Designing a nanobody against cystatin-B

The starting design is a 122-residue nanobody set against cystatin-B, a small inhibitor of cysteine proteases. All structures and binding outcomes described here come from computer prediction, and none has been measured.

Target sequence: MDSKGIIPGGLGDPTMANEETQKLCDKVKQDVQVKTARSYVNFEAITYRSQVVAGTNYFIKVNVGGSDYIHLRVFEKLPCNGGYILSGVQEGKTLDDPIKYF

Starting nanobody: QVQLQESGGGLVQAGGSLRLSCAASGTIISDGLLGWYRQAPGKERELVAGIDFDGDTGYADSVKGRFTISRDNAKNTVYLQMNSLKPEDTAVYYCAVYYISFDPDYYDEQYWGQGTQVTVSS

The two are predicted to dock like this:
Amino acid sequence: MDSKGIIPGGLGDPTMANEETQKLCDKVKQDVQVKTARSYVNFEAITYRSQVVAGTNYFIKVNVGGSDYIHLRVFEKLPCNGGYILSGVQEGKTLDDPIKYF
Amino acid sequence: QVQLQESGGGLVQAGGSLRLSCAASGTIISDGLLGWYRQAPGKERELVAGIDFDGDTGYADSVKGRFTISRDNAKNTVYLQMNSLKPEDTAVYYCAVYYISFDPDYYDEQYWGQGTQVTVSS
């Protein structure tokens, strides 16, 4: 019995953000601003990774101005369009910082 | 120590029904994202059905209308009712629970059962 021997749902490969990624980010932007205590003029989704977990966890790299990046973790509920929950933010990222679990 | 134990698998003829159970200990499943996954030989593990902490459910297109996920919080158990079974449903079925951490000092956690074989003969 070792339940830790299997990666949970598997974190997918980095994928370029698309229009749907940006819509997801826009829906949680206010929650991000509350959590980070910042107001963002630029909020551009760049890349993401995803994980199926009875819903979908998205880990998204977002440009928030110039060379300033953040990583978001956002849970998309089942069924599709059932809602989004911001579950984490990492600030102080660069373009080259890989998206990892957090 | 968290443990998930699947039961209810077996051999069934096409068109038949099975009900899988997954009893949990060492954790409270109503706080988590619960899923039934399956893996056929040579295939990747896929989510078949899920139920979240709000009770909202979702299904893979291949099983929609035939499978129903449910849970009994008092028994700390999640179920998968499988109707109108097809040979393509043959796989090892696993239950899993995933907990999202909102504390940045802690990772999410996921726990898997050991699996139960479902075999659908034509």

Residues are numbered sequentially along each chain, not by an antibody scheme. The nanobody's three binding loops, CDR1 to CDR3, lie across the target's strands and neighboring loops. Binder L33 and I100 rest against target F75, and binder L33 and Y98 cover target V53. Binder F53 and F102 meet target I85, while framework L47 touches target V52 and A54. Binder D52, D54 and D56 form salt bridges with target K77, as binder D108 does with target R73.

All mutations are in the binder. Each variant is compared with the parent, the best design up to that point.

1. What do L33V in CDR1 and Y107T in CDR3 do? The variant comes out behind in the prediction. In the parent, L33 lies against target V53 and F75, while Y107 only grazes target Y101. The shorter valine may not reach across that hydrophobic patch, but the model cannot place the variant reliably, and either mutation could be responsible.

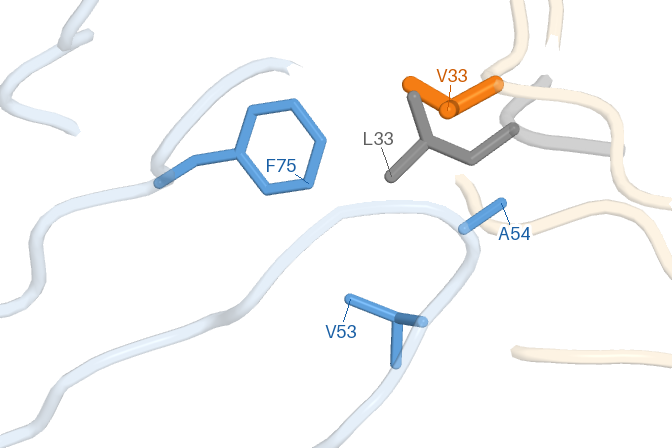
L33V is shown near target V53, A54 and F75, with the old side chain gray, the new one orange and the target's residues blue. In every panel, a dashed line is a polar contact in that particular model; the text follows the consensus of the predictions, so the two can differ.

2. How does the design fare with G50W in CDR2 and I100W in CDR3? It is far less likely to bind, by the model. Binder G50 sits at the edge of contact with target A54 and L78, and I100 leans on target F75. No dependable complex emerges, perhaps because two large indole rings crowd places that held much smaller residues.

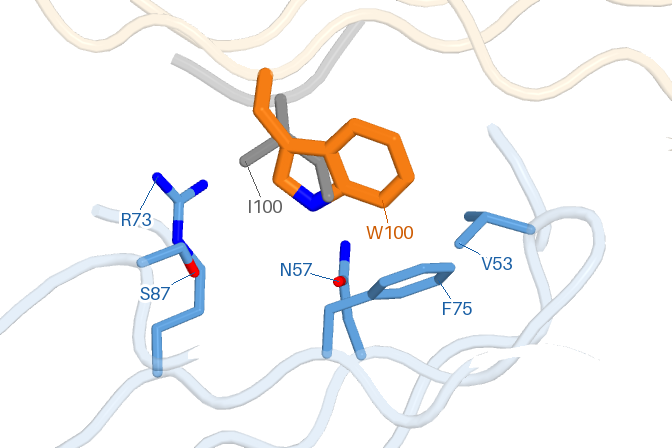
I100W is shown near target V53, R73 and F75, with the variant laid onto the parent's pose.

3. What follows from D56R in CDR2 with Y98F in CDR3? The pair is predicted to diminish binding, and the variant's placement is uncertain. Arginine puts a positive charge where D56 paired with target K77, which could cause repulsion. Phenylalanine keeps the ring that met target P8, Q51 and V53 but lacks the hydroxyl for hydrogen bonds to Q51 and N57. The two effects cannot be separated here.

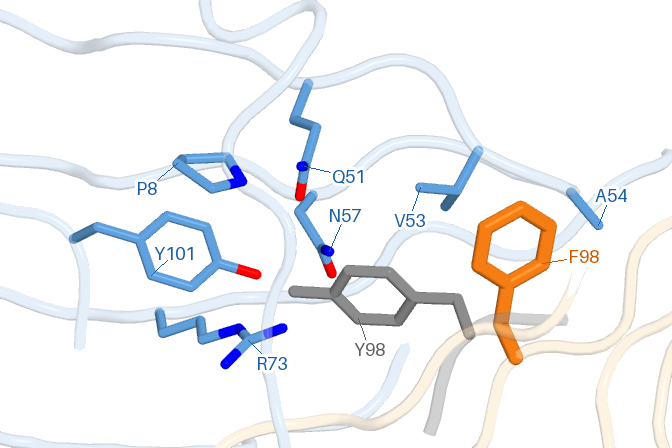
Y98F is shown among target P8, Q51, V53 and N57.

4. How do L33F in CDR1 and G58R in CDR2 compare with the parent? They are expected to reduce affinity sharply. A rigid ring may fit poorly where leucine meets target V53 and F75. Binder G58 only brushes target L78, and arginine there adds bulk and charge. With no trustworthy structure for the variant, both explanations remain guesses.

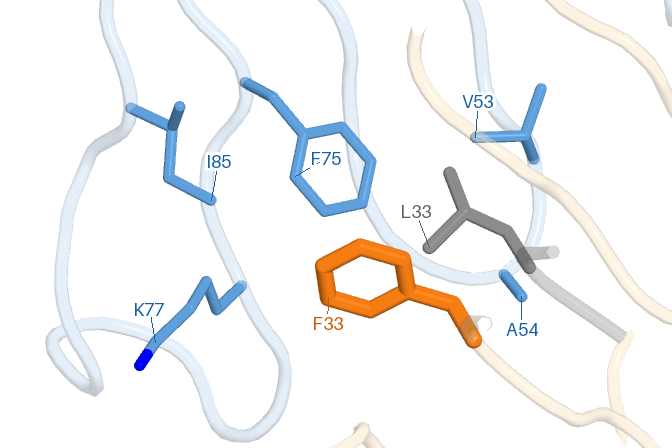
L33F is shown near target V53, A54 and F75.

5. What happens when CDR3 takes P104D and D108P? This variant comes out ahead in the prediction and becomes the parent. Binder P104 had no consistent contact, whereas D104 forms a salt bridge with target K35, touches target V89 and hydrogen-bonds to its backbone. P108 gives up the salt bridge to target R73 but still rests against that residue. Elsewhere, binder Y37 gains a hydrogen bond to the backbone of target A54, and the backbone of binder D103 gains one to target R73. Binder Y98 leaves target Q51 and settles against N57. The new anchor at K35 plausibly helps, though the gain belongs to the pair.

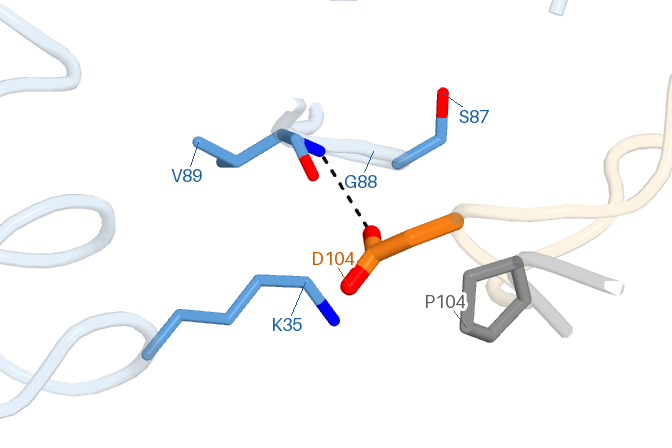
P104D is shown beside target K35, S87, G88 and V89.

6. What is the effect of I51P and D52S in CDR2, together with Y106V in CDR3? The combination is computed to be highly unfavorable and yields no reliable pose. Serine removes the charge that paired D52 with target K77. Binder I51 hardly meets target L78, but proline could distort the backbone there. Y106 bonds to target R73 through its backbone, so valine might act by changing the loop's shape.

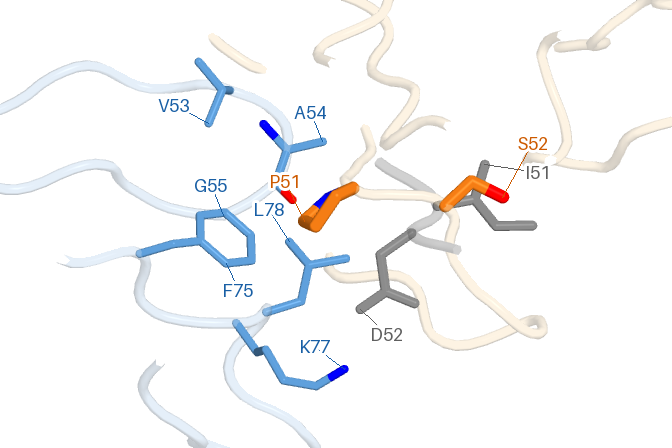
I51P and D52S are shown near target A54, K77 and L78, with the variant laid onto the parent's pose.

7. Where do L33I in CDR1 and P108D and Q110L in CDR3 leave the design? It falls far behind in the prediction, with no settled binding position. Isoleucine branches closer to the backbone than leucine and may fit target F75 differently. Aspartate could restore the salt bridge to target R73, but it removes proline's rigidity. Binder Q110 only skims target Q51, V52 and V53, so its contacts explain little.

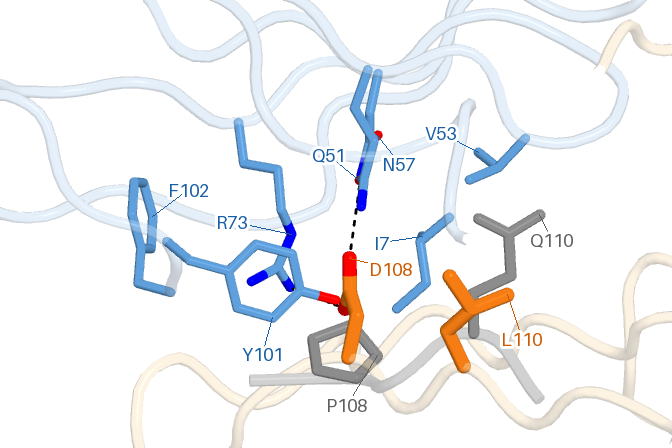
P108D and Q110L are shown near target Q51, V53, R73 and Y101.

8. What about G50L in CDR2 with P108R in CDR3? The pair is predicted to diminish binding greatly, and the model finds no convincing complex. Leucine adds bulk near target A54 and L78, where space may be limited. Arginine replaces a proline that lay against target R73, potentially bringing two positive charges together.

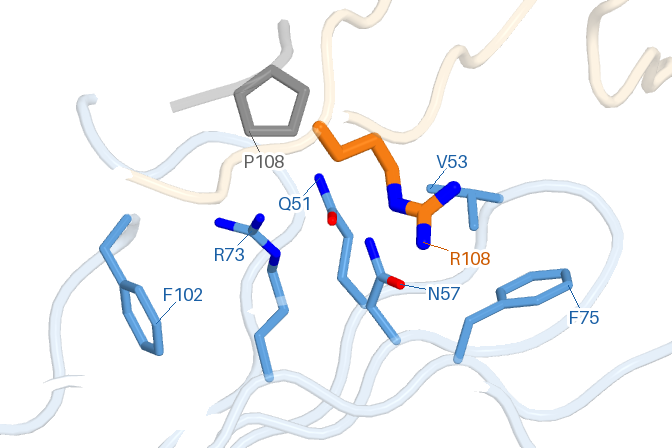
P108R is shown near target R73, F75 and F102, with the variant laid onto the parent's pose.

9. How does the model respond to G58S in CDR2 and Y106W in CDR3? It finds the variant much less likely to bind and cannot position it with confidence. The parent's contacts do not explain this, since G58 scarcely reaches target L78 and Y106 uses its backbone to bond to target R73. A change in loop conformation is one possibility.

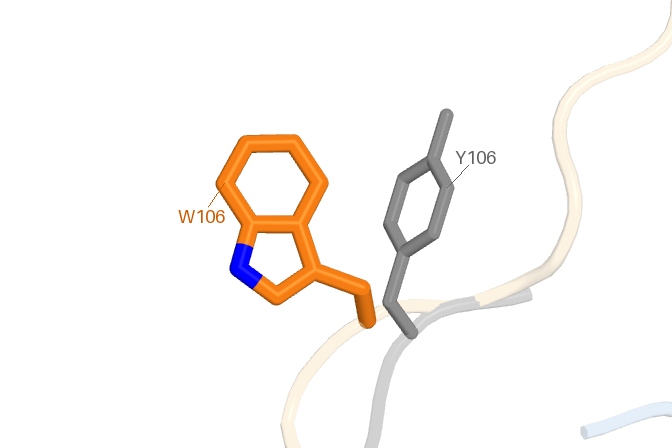
Y106W is shown with no target residue close enough to be drawn.

10. What comes of D56E in CDR2 and F102L in CDR3? Expected affinity drops steeply, and the pose becomes uncertain. Glutamate keeps the charge but is longer than D56, which bridges to target K77 and hydrogen-bonds to target N81. Leucine stays hydrophobic but lacks the flat ring that covers target I85 and S87. Shape may therefore matter at one or both positions.

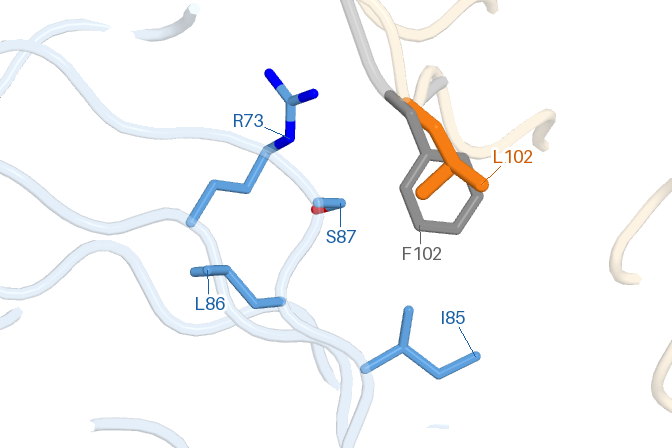
F102L is shown beside target R73, I85, L86 and S87.

11. How do Y98F, S101I and Y107R, all in CDR3, perform together? They are computed to be strongly unfavorable, leaving no credible pose. Phenylalanine cannot make the hydrogen bond from Y98 to target N57. Isoleucine adds bulk at S101, whose backbone bonds to target R73. Arginine replaces a ring lying against target Y101 and F102 with a flexible, charged chain. No single mutation can be blamed.

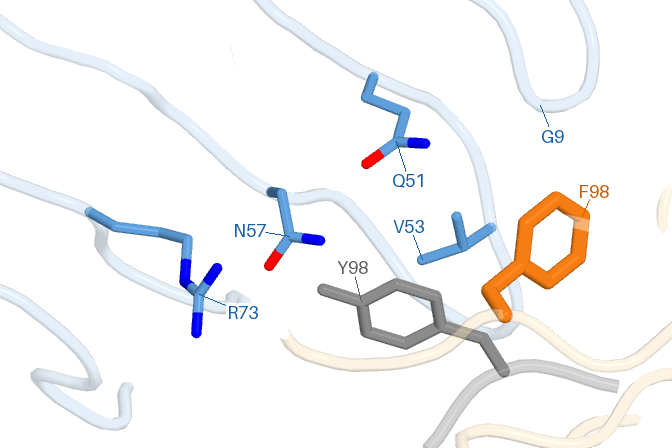
Y98F is shown among target G9, Q51, V53 and N57.

12. What do I100L and Y107P do in CDR3? They are predicted to boost binding greatly, and both carry forward. Each keeps its predecessor's partners: L100 meets target F75, and P107 meets target Y101 and F102. The backbone of binder P108 gains a hydrogen bond to target Y101, and binder Y98 regains its contact and hydrogen bond with target Q51. Binder Y37 and L47 lose touch with target A54. Adjacent prolines may hold the loop in a suitable shape, and leucine may fit F75 better, but neither change is tested alone.

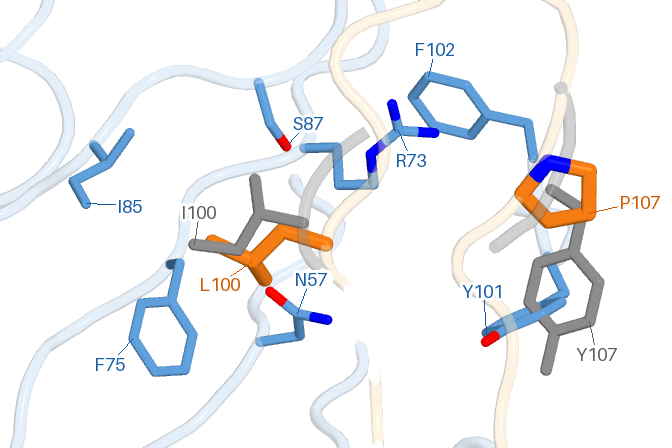
Y107P and I100L are shown near target R73, F75, Y101 and F102.

13. What results from L100N, S101E and Q110F in CDR3? Binding becomes far less likely, by the model, and no firm placement is found. Asparagine puts a polar amide where leucine covered target F75, probably a poor match for that ring. Glutamate could attract target R73, but the parent's S101 holds that residue through its backbone. Phenylalanine enlarges Q110, which only grazes target V53.

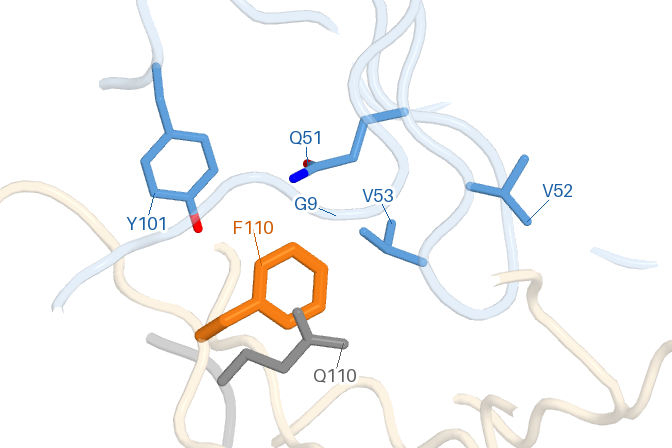
Q110F is shown near target G9, Q51, V52 and V53.

14. How does CDR3 fare with L100S, D104M and D105N? The set is expected to reduce affinity markedly, and the modelled complex is unreliable. Serine offers little hydrophobic surface to target F75. Methionine lacks the carboxylate that ties D104 to target K35 and the backbone of V89. These look like larger disruptions than neutralizing D105, which has only marginal contact with target Q90.

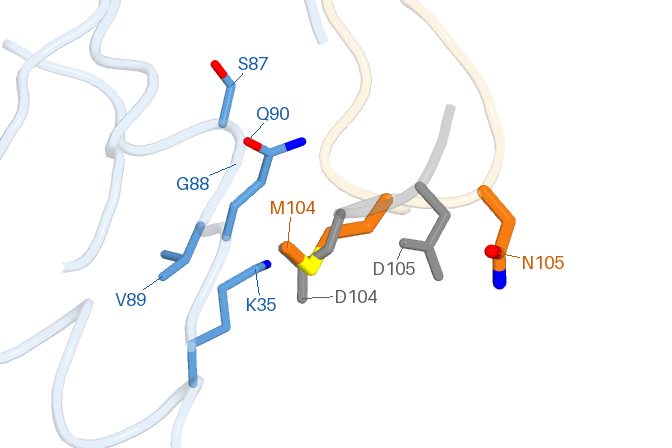
D104M and D105N are shown near target K35, V89 and Q90.

15. What is the outcome of Y98R and P108I in CDR3? This variant comes out well behind in the prediction, without a dependable pose. Arginine removes the ring that sits against target Q51, V53 and N57. Isoleucine frees the backbone at P108, which touches target R73 and Y101 and hydrogen-bonds to the latter. Losing either the ring or the rigidity could unsettle the loop.

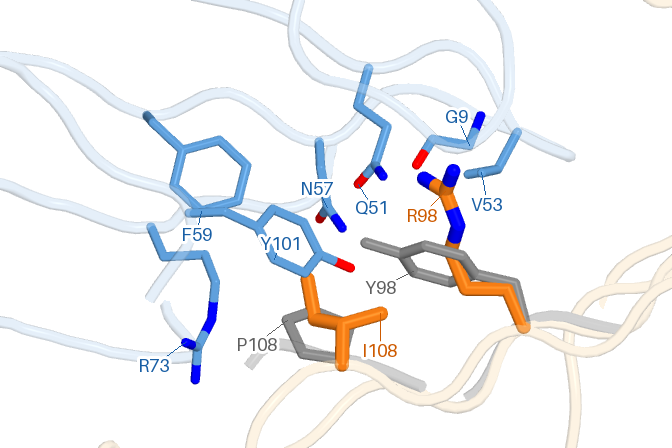
Y98R and P108I are shown near target Q51, V53, R73 and Y101, with the variant laid onto the parent's pose.

16. What happens with L34I in CDR1 and Y98F and D105N in CDR3? The combination is expected to enhance affinity, and all three are kept. F98 loses the hydrogen bonds to target Q51 and N57 but lies against target G9, Q51 and V53. N105 gains a hydrogen bond to target Q90, while I34, like L34, only brushes target A54. Binder L33 adds contacts with target V53 and A54, and binder Y37 bonds to the backbone of target V52. Y98F and D105N also appear in variants that fall behind, which suggests that their companion mutations or the different parent account for those losses.

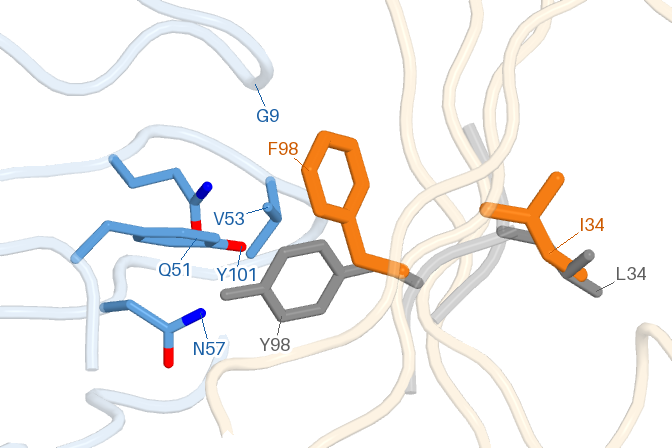
Y98F and L34I are shown near target G9, Q51, V53 and N57.

Variant 16 is the best design overall. It is predicted to bind far better than the start, with a confidently modelled interface, and carries L34I, Y98F, I100L, P104D, D105N, Y107P and D108P.

Final nanobody: QVQLQESGGGLVQAGGSLRLSCAASGTIISDGLIGWYRQAPGKERELVAGIDFDGDTGYADSVKGRFTISRDNAKNTVYLQMNSLKPEDTAVYYCAVFYLSFDDNYPPEQYWGQGTQVTVSS

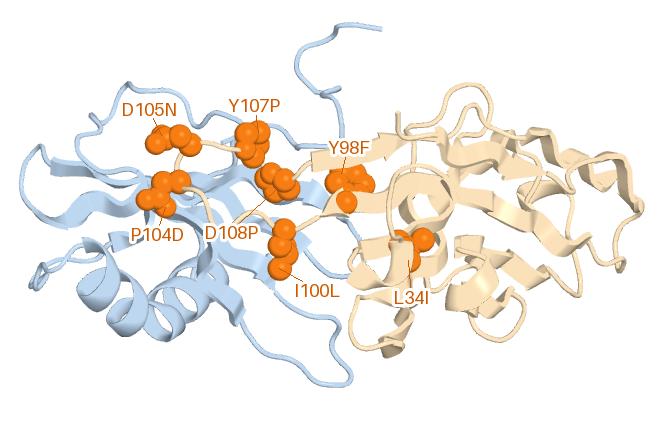
The whole final complex is shown with the target pale blue, the binder pale orange and the side chains that differ from the start as orange spheres.

What does this target want from a binder? Every variant combines mutations, so preferences at single positions are inferences. The predictions favor hydrophobic cover over target V53 and F75, with leucines at binder 33 and 100 and an aromatic ring at 98, whose hydroxyl appears dispensable. They also favor keeping binder F102 against target I85 and S87, and prolines at binder 107 and 108 beside target Y101, F102 and R73.

Around that core, the predictions favor aspartate at binder 104 for target K35 and V89, and asparagine at 105 for target Q90. Target R73 is held by backbone hydrogen bonds from binder S101 and D103. The CDR2 aspartates remain, with D54 bridging to target K77, D52 touching target L78 and D56 bonding to target N81.

The predictions argue against polar or very large residues at binder 100, added bulk at glycines 50 and 58, and replacing L33 or Y106. They also disfavor arginine at binder 56, 98, 107 or 108, on a surface that already presents several positive charges.